The target was a DinB-like domain-containing protein from Gemmatimonadota, possibly a single domain of it: MTQPTDSVPALLTLLKIEREQLLAQFAAIPVENRALPNGAGGWSAAQIVEHVARVEGNVARMIAKGATLPHTATSDEQQAGLLTATRIRWVRDRTNKVEAPERVRPAEGLSPDEALAQLHASRAAVLEAFTAADPAVLDGILFPHPFIGPLTLRAWVELVAHHDARHAEQMSELRRA

The starting binder was a 78-residue minibinder: DEEDEEELEEARKEIKKLMKEIRENPDKYDPKSLEKLYKLMNKLWRLMMKYRYIPEFRDEFREMLEFLFDILLEMFRR

The two are predicted to dock like this:
Amino acid sequence: MTQPTDSVPALLTLLKIEREQLLAQFAAIPVENRALPNGAGGWSAAQIVEHVARVEGNVARMIAKGATLPHTATSDEQQAGLLTATRIRWVRDRTNKVEAPERVRPAEGLSPDEALAQLHASRAAVLEAFTAADPAVLDGILFPHPFIGPLTLRAWVELVAHHDARHAEQMSELRRA
Amino acid sequence: DEEDEEELEEARKEIKKLMKEIRENPDKYDPKSLEKLYKLMNKLWRLMMKYRYIPEFRDEFREMLEFLFDILLEMFRR
């Protein structure tokens, strides 16, 4: 059975839909609250956006720099590197409270507008890297995610969409708090 | 298991060596170092899955993977 993200248009549509939901949640937060720290030690809306942008930008670099690696994944490894329903559920599940790697944590004190600009730049970077990449690179290289395991580079791009969905939910929690 | 403890110790040594290379050449992107990191990360995932039901080993391999992932992100900045 064909996965919804098996084609370039389907994956681009998924990325667009989930990004629109994230941005809608951000826009629904009153402007004066977008940089306010979460009192429970959580991130502000602007910090969430900065984090999303950092992760997305790193996926773009993963594709660009990963192209130098041998594309030696077997058919079985490629199959095991797909973003399965179980992996998608793990990423989207907000009860999985693992600490983000230091280099993707919000660290710059960006204003909401600066965070959005960074997010637009990271989206442009990942789309450019994905659409320019050789399919053999996208399917033949598996980078391990620390919690959900080795993913093809194509699956890492799909992960960006579900990561957006995770953080859209996080943003909705700020609105209800 | 004695063989698995040797694999863990080899992984620790490889991480140390890679960290030294990165610290000594902080602005250099090196595809060969990326390939070493890539292979090590995949090896550690396999070991973590082999021992996922033994928390001490699973957690140590995961911490090493998280650390290697952070190194990977640093290499991407270059």

The site centered on target Ile141 to Pro150, a largely hydrophobic run of strand and loop, flanked by a helix bearing Asn58, Arg61, Met62 and Lys65 and a loop bearing Arg103. The binder faced it with its second and third helices. All structures and effects described here came from prediction, and binding was never measured. Each design was built on, and compared with, the best so far, termed the template.

The first design changed arginine 62 to glutamine, leucine 73 to phenylalanine and methionine 75 to alanine, and was predicted to bind much more weakly. Binder Arg62 had rested on target Phe147, and Leu73 on target Asn58 and Arg103. No reliable complex emerged, leaving the cause unresolved.

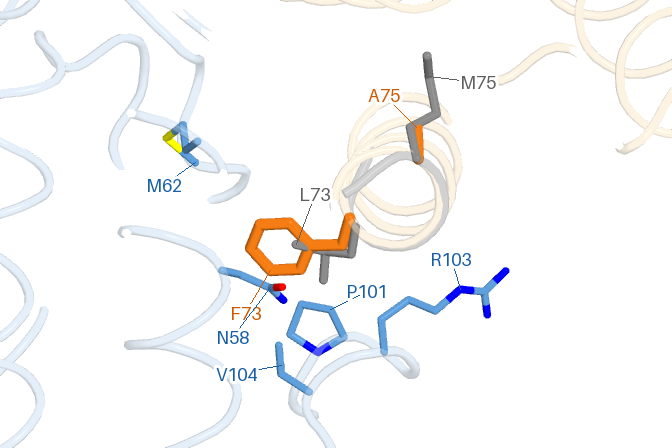
Leucine 73 to phenylalanine and methionine 75 to alanine near target Asn58 and Arg103, with old side chains gray, new ones orange and target residues blue. These views use one predicted model apiece and draw its polar contacts as dashes; the text follows the consensus of the predictions, so the two can differ.

Mutating tryptophan 45 to alanine, glutamate 74 to arginine, phenylalanine 76 to isoleucine and arginine 78 to glutamine was predicted to be strongly deleterious. The tryptophan had covered target Phe147 through Pro150, whereas alanine reached only Gly149 and Pro150. Binder Arg74 lost the salt bridge to target Arg103, and Ile76 lost target Asn58 and Met62. Reduced burial and charge pairing probably both contributed.

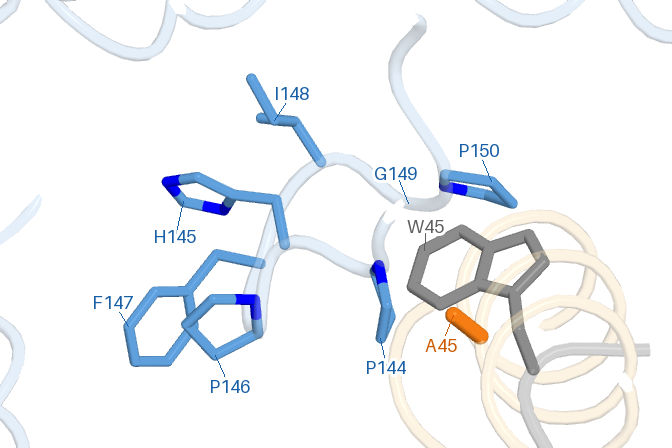
Tryptophan 45 to alanine beside target Phe147 to Pro150.

With tyrosine 29 changed to serine, tyrosine 38 to arginine and tryptophan 45 to phenylalanine, predicted binding was far weaker and the binder's position uncertain. Binder Tyr38 had lain against target Leu69, Ile141, Leu142 and Phe143, a nonpolar patch likely to suit a charged arginine poorly.

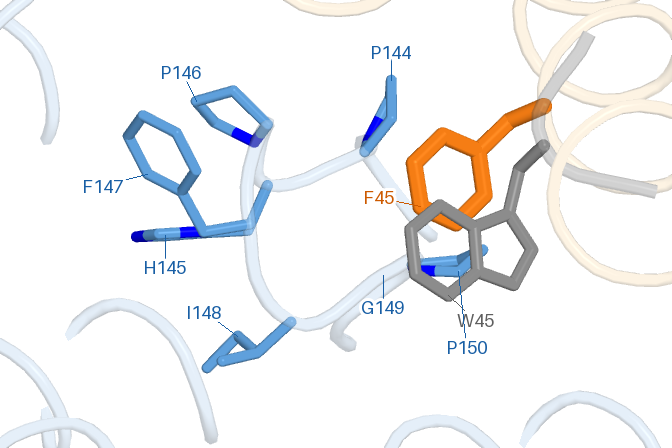
Tryptophan 45 to phenylalanine beside target Phe147 to Pro150.

Methionine 41 to isoleucine, tryptophan 45 to phenylalanine and phenylalanine 76 to arginine were together predicted to be highly deleterious, yielding no dependable model. Binder Phe76 had contacted target Arg61 and Lys65, which might repel an arginine, and the smaller ring at 45 may have covered less of the target loop.

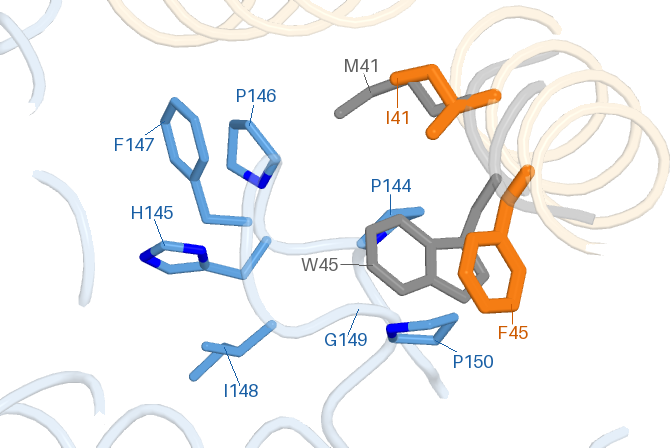
Tryptophan 45 to phenylalanine and methionine 41 to isoleucine near target Pro144 and Phe147, overlaid on the template's pose.

A design combining glutamate 35 to isoleucine, glutamate 66 to lysine and leucine 73 to glutamine was predicted to bind far more weakly. The original residues had touched target Leu69 and Pro70, Phe147, and Asn58 and Arg103, respectively. The variant could not be placed with confidence, though its added positive charge may have been unfavorable near target Arg103.

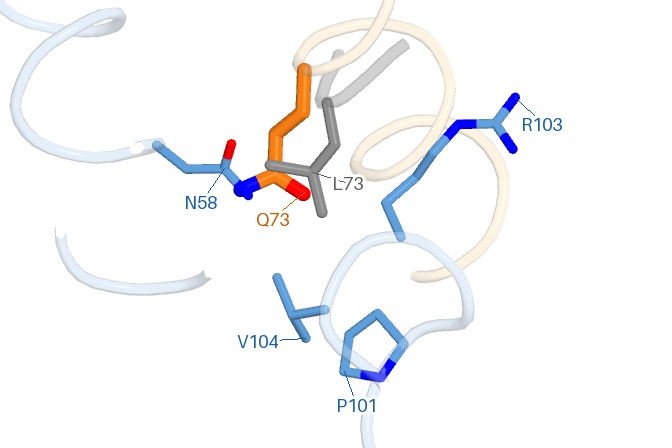
Leucine 73 to glutamine near target Asn58 and Arg103.

Proline 31 to arginine, glutamate 66 to aspartate, phenylalanine 69 to isoleucine and leucine 72 to tyrosine gave much weaker predicted binding, without a credible pose. Binder Phe69 had met target Pro101, Pro146 and Trp156, and Leu72 had met target Phe143. Shrinking one and enlarging the other may have spoiled the fit.

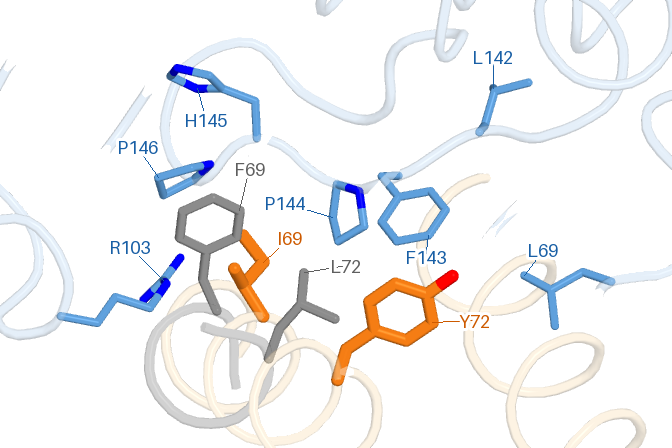
Phenylalanine 69 to isoleucine and leucine 72 to tyrosine near target Phe143 and Pro146.

Changing phenylalanine 69 to leucine, aspartate 70 to leucine and arginine 78 to histidine was predicted to be severely deleterious. No binding mode was well supported. The mutations removed an interfacial ring and the carboxylate that had paired with target Arg103, and either loss could have mattered.

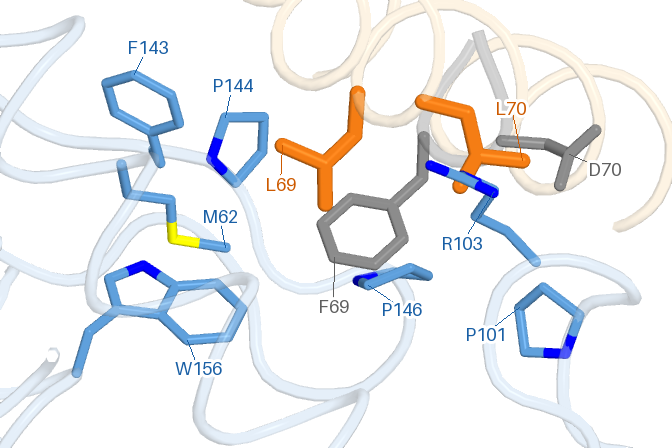
Phenylalanine 69 and aspartate 70, each changed to leucine, near target Arg103 and Pro146.

The design with arginine 12 to leucine, tyrosine 53 to leucine, phenylalanine 61 to tyrosine and leucine 73 to isoleucine was predicted to bind more tightly and became the template. The binder shifted. Its Tyr61 and Leu65 now lay on target Pro144, while Ile73 traded target Asn58 and Arg103 for Arg61. Binder Lys39 gained a hydrogen bond to target Thr72, Asn42 reached target Pro150, and Tyr29 and Leu34 left target Lys65. Fuller coverage of the prolines plausibly helped, but no single mutation could be credited, and positions 12 and 53 made no persistent target contact.

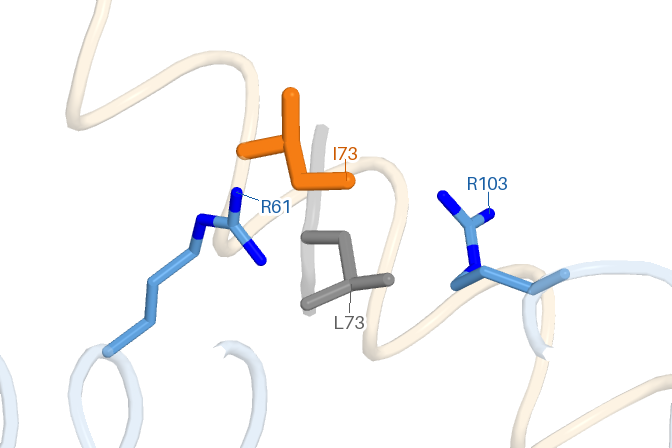
Leucine 73 to isoleucine near target Arg61 and Arg103, with the previous binder overlaid on the new pose.

On this template, leucine 34 to valine, asparagine 42 to glutamine, leucine 65 to proline and methionine 75 to phenylalanine were predicted to weaken binding greatly, and the pose was indeterminate. Binder Asn42 had hydrogen-bonded to the backbone of target Leu142, a geometry a longer amide might miss. Proline probably distorted the third helix where it faced target Pro144 and Pro146.

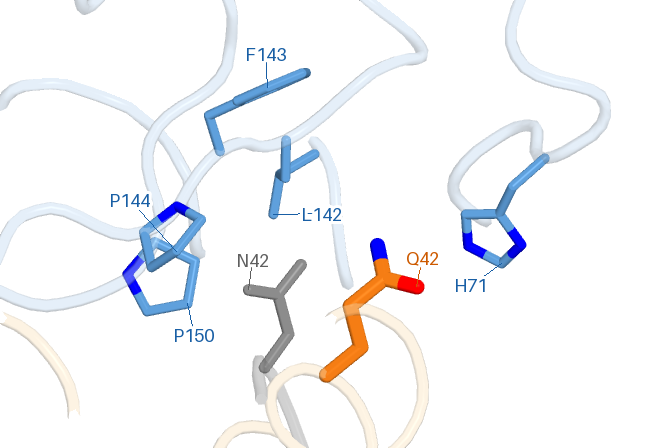
Asparagine 42 to glutamine near target Leu142 and Pro150.

Tryptophan 45 to methionine, leucine 72 to isoleucine and methionine 75 to tyrosine proved strongly deleterious in the prediction. The binder moved, and its Met45 lay on target Leu142 to Pro144 and Pro150, abandoning Phe147 to Gly149. Binder Ile72 and Tyr75 left the target helix, and hydrogen bonds to target Thr72 and Leu142 from Lys39 and Asn42 disappeared. A flexible chain apparently could not replace the broad indole.

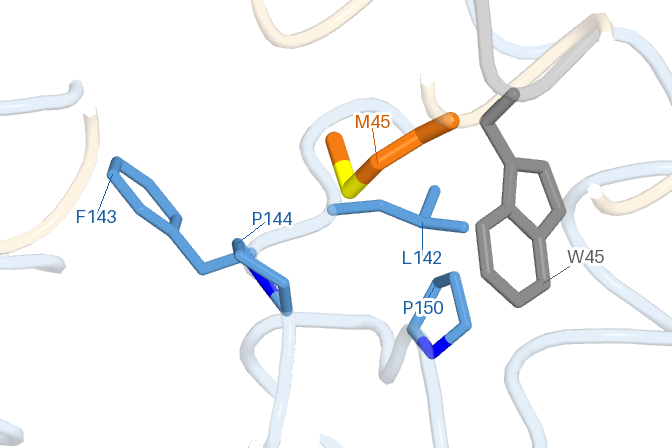
Tryptophan 45 to methionine near target Phe143 and Pro150, with the template overlaid on the new pose.

Far weaker binding was predicted for tyrosine 61 to methionine, phenylalanine 69 to leucine and aspartate 70 to glutamate, with no trustworthy complex. The binder's rings had covered target Pro144 and, at position 69, target Asn58, Met62, Arg103 and Phe143. Since the acidic charge was retained, shape seemed the likelier cause.

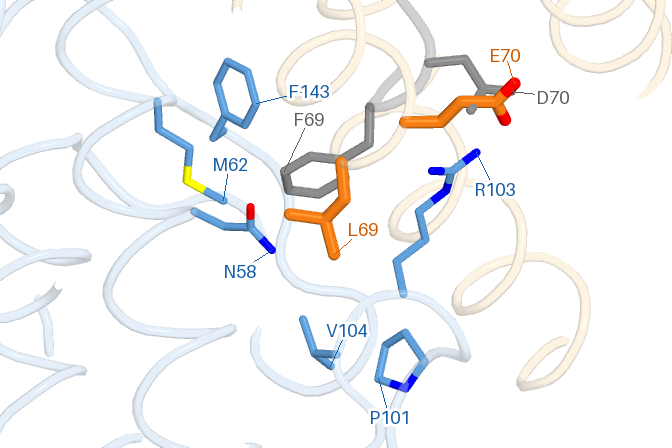
Phenylalanine 69 to leucine and aspartate 70 to glutamate near target Met62 and Arg103.

Leucine 34 to phenylalanine, leucine 65 to glutamine and phenylalanine 76 to methionine were predicted to be beneficial, and this design became the template. Binder Phe34 added target Leu69 to its contact with Phe143. Binder Gln65 remained against target Pro144 and Pro146 and hydrogen-bonded to the Pro144 backbone, whose carbonyl can accept a bond from an amide. These gains apparently outweighed the loss of binder Met76's contact with target Lys65 and of Glu66's salt bridge to target Arg103.

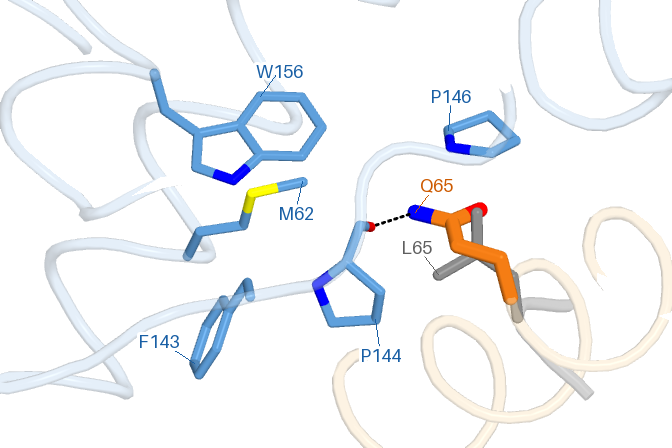
Leucine 65 to glutamine beside target Pro144 and Pro146.

A design carrying glutamate 35 to glycine, methionine 41 to glycine, arginine 46 to valine and arginine 58 to methionine was predicted to bind much more weakly. The glycines gave up target Pro70 and Pro144 and may have destabilized the second helix. The pose shifted, and a new contact between binder Val46 and target Glu77 evidently did not compensate.

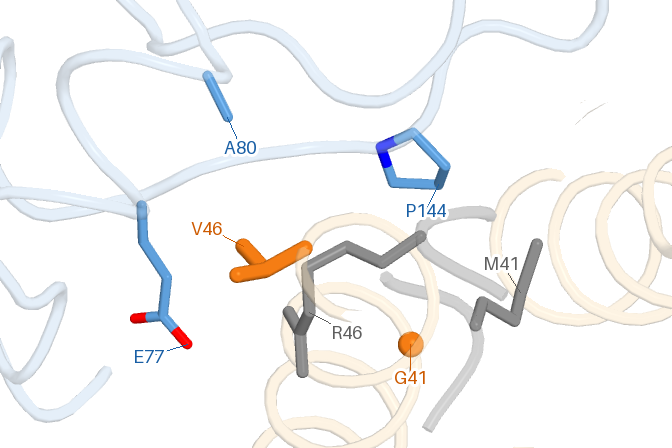
Arginine 46 to valine and methionine 41 to glycine near target Glu77 and Pro144.

Weaker binding was predicted for glutamate 35 to alanine, tyrosine 38 to alanine, methionine 41 to isoleucine and phenylalanine 69 to leucine. Binder Ala35 and Ile41 kept their contacts, but Ala38 lost target Phe143, and Leu69 exchanged target Asn58 and Met62 for Phe143. Removing the two rings was the likeliest cost, despite a new salt bridge from binder Lys39 to target Glu77.

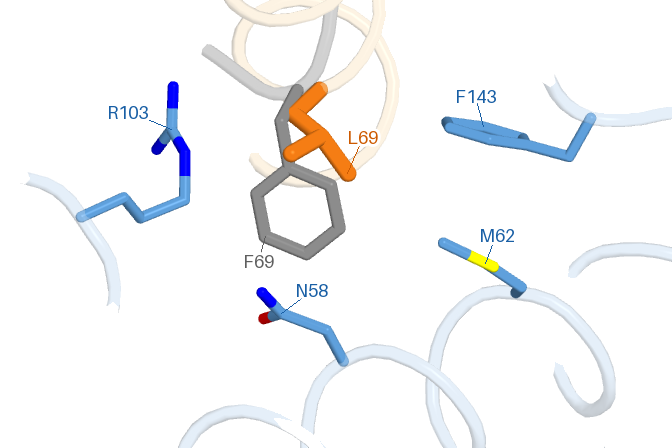
Phenylalanine 69 to leucine near target Asn58, Met62, Arg103 and Phe143.

Arginine 62 to glutamine, leucine 68 to phenylalanine and isoleucine 73 to phenylalanine were predicted to be deleterious. Binder Gln62 stayed on target Pro146 and Phe147, and both phenylalanines gained contacts. However, binder Tyr61 left target Pro144, Phe69 left target Asn58, and Glu66 lost a backbone hydrogen bond with target Arg103. The added bulk may have displaced its neighbors.

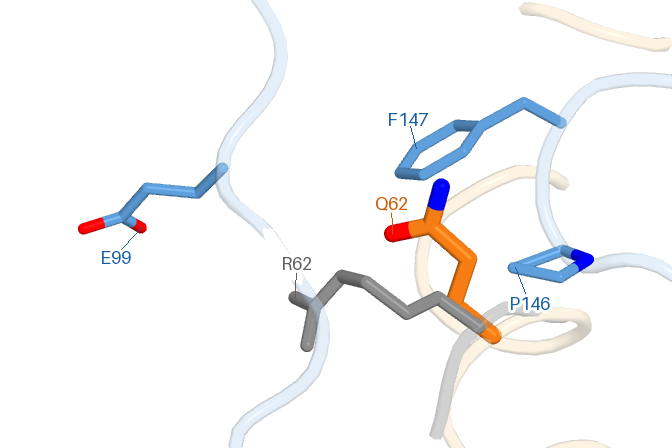
Arginine 62 to glutamine near target Pro146 and Phe147.

Combining phenylalanine 34 to tyrosine, tyrosine 38 to phenylalanine, tryptophan 45 to methionine and glutamate 66 to valine weakened predicted binding sharply. In a shifted pose, binder Tyr34 left target Leu69 and Phe143, Met45 again missed target Phe147 to Gly149, and Val66 lost target Pro101 and Arg103. Wider contacts by binder Phe38 appeared insufficient to offset these losses.

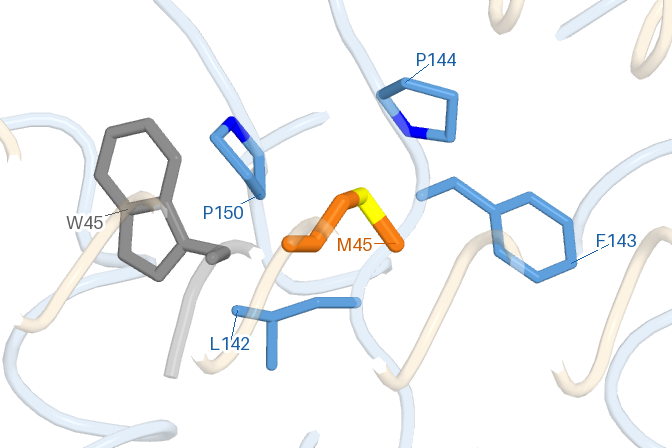
Tryptophan 45 to methionine near target Pro144 and Pro150, with the template overlaid on the new pose.

The best design overall had a confidently modelled interface and was predicted to bind far more tightly than the start. It carried forward Leu12, Phe34, Leu53, Tyr61, Gln65, Ile73 and Met76: DEEDEEELEEALKEIKKLMKEIRENPDKYDPKSFEKLYKLMNKLWRLMMKYRLIPEFRDEYREMQEFLFDILIEMMRR

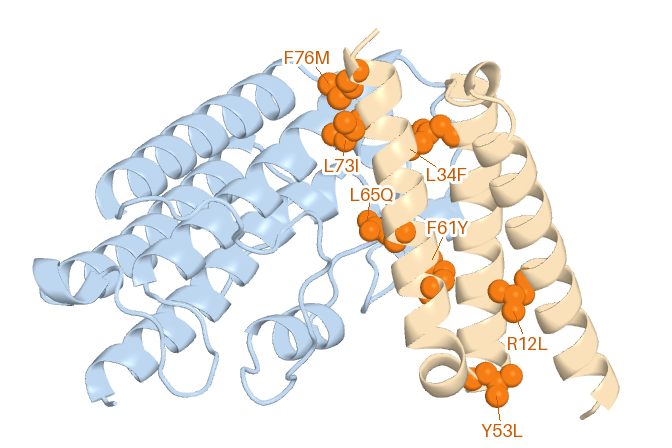
The final complex, with the target pale blue, the binder pale orange and side chains that differ from the start as orange spheres.

The predictions favored broad nonpolar coverage of target Phe143 to Pro150, although no mutation was tested alone. On the binder, this meant tryptophan at 45 over target Phe147 to Pro150, aromatics at 34 and 38 against target Phe143, and Met41, Tyr61 and Leu68 around target Pro144. Binder Phe69 and Leu72 supplied hydrophobic side chains for the helix around target Met62. The favored polar partners were binder Asn42 and Gln65 for the backbone of target Leu142 and Pro144, Lys39 for target Thr72, and Glu66 and Asp70 for target Arg103. Every design that replaced binder Trp45 or Phe69 was predicted to bind more weakly. The predictions also argued against glycine or proline within the contacting helices, new positive charge facing the target's basic residues, and added bulk at binder positions 68 and 73.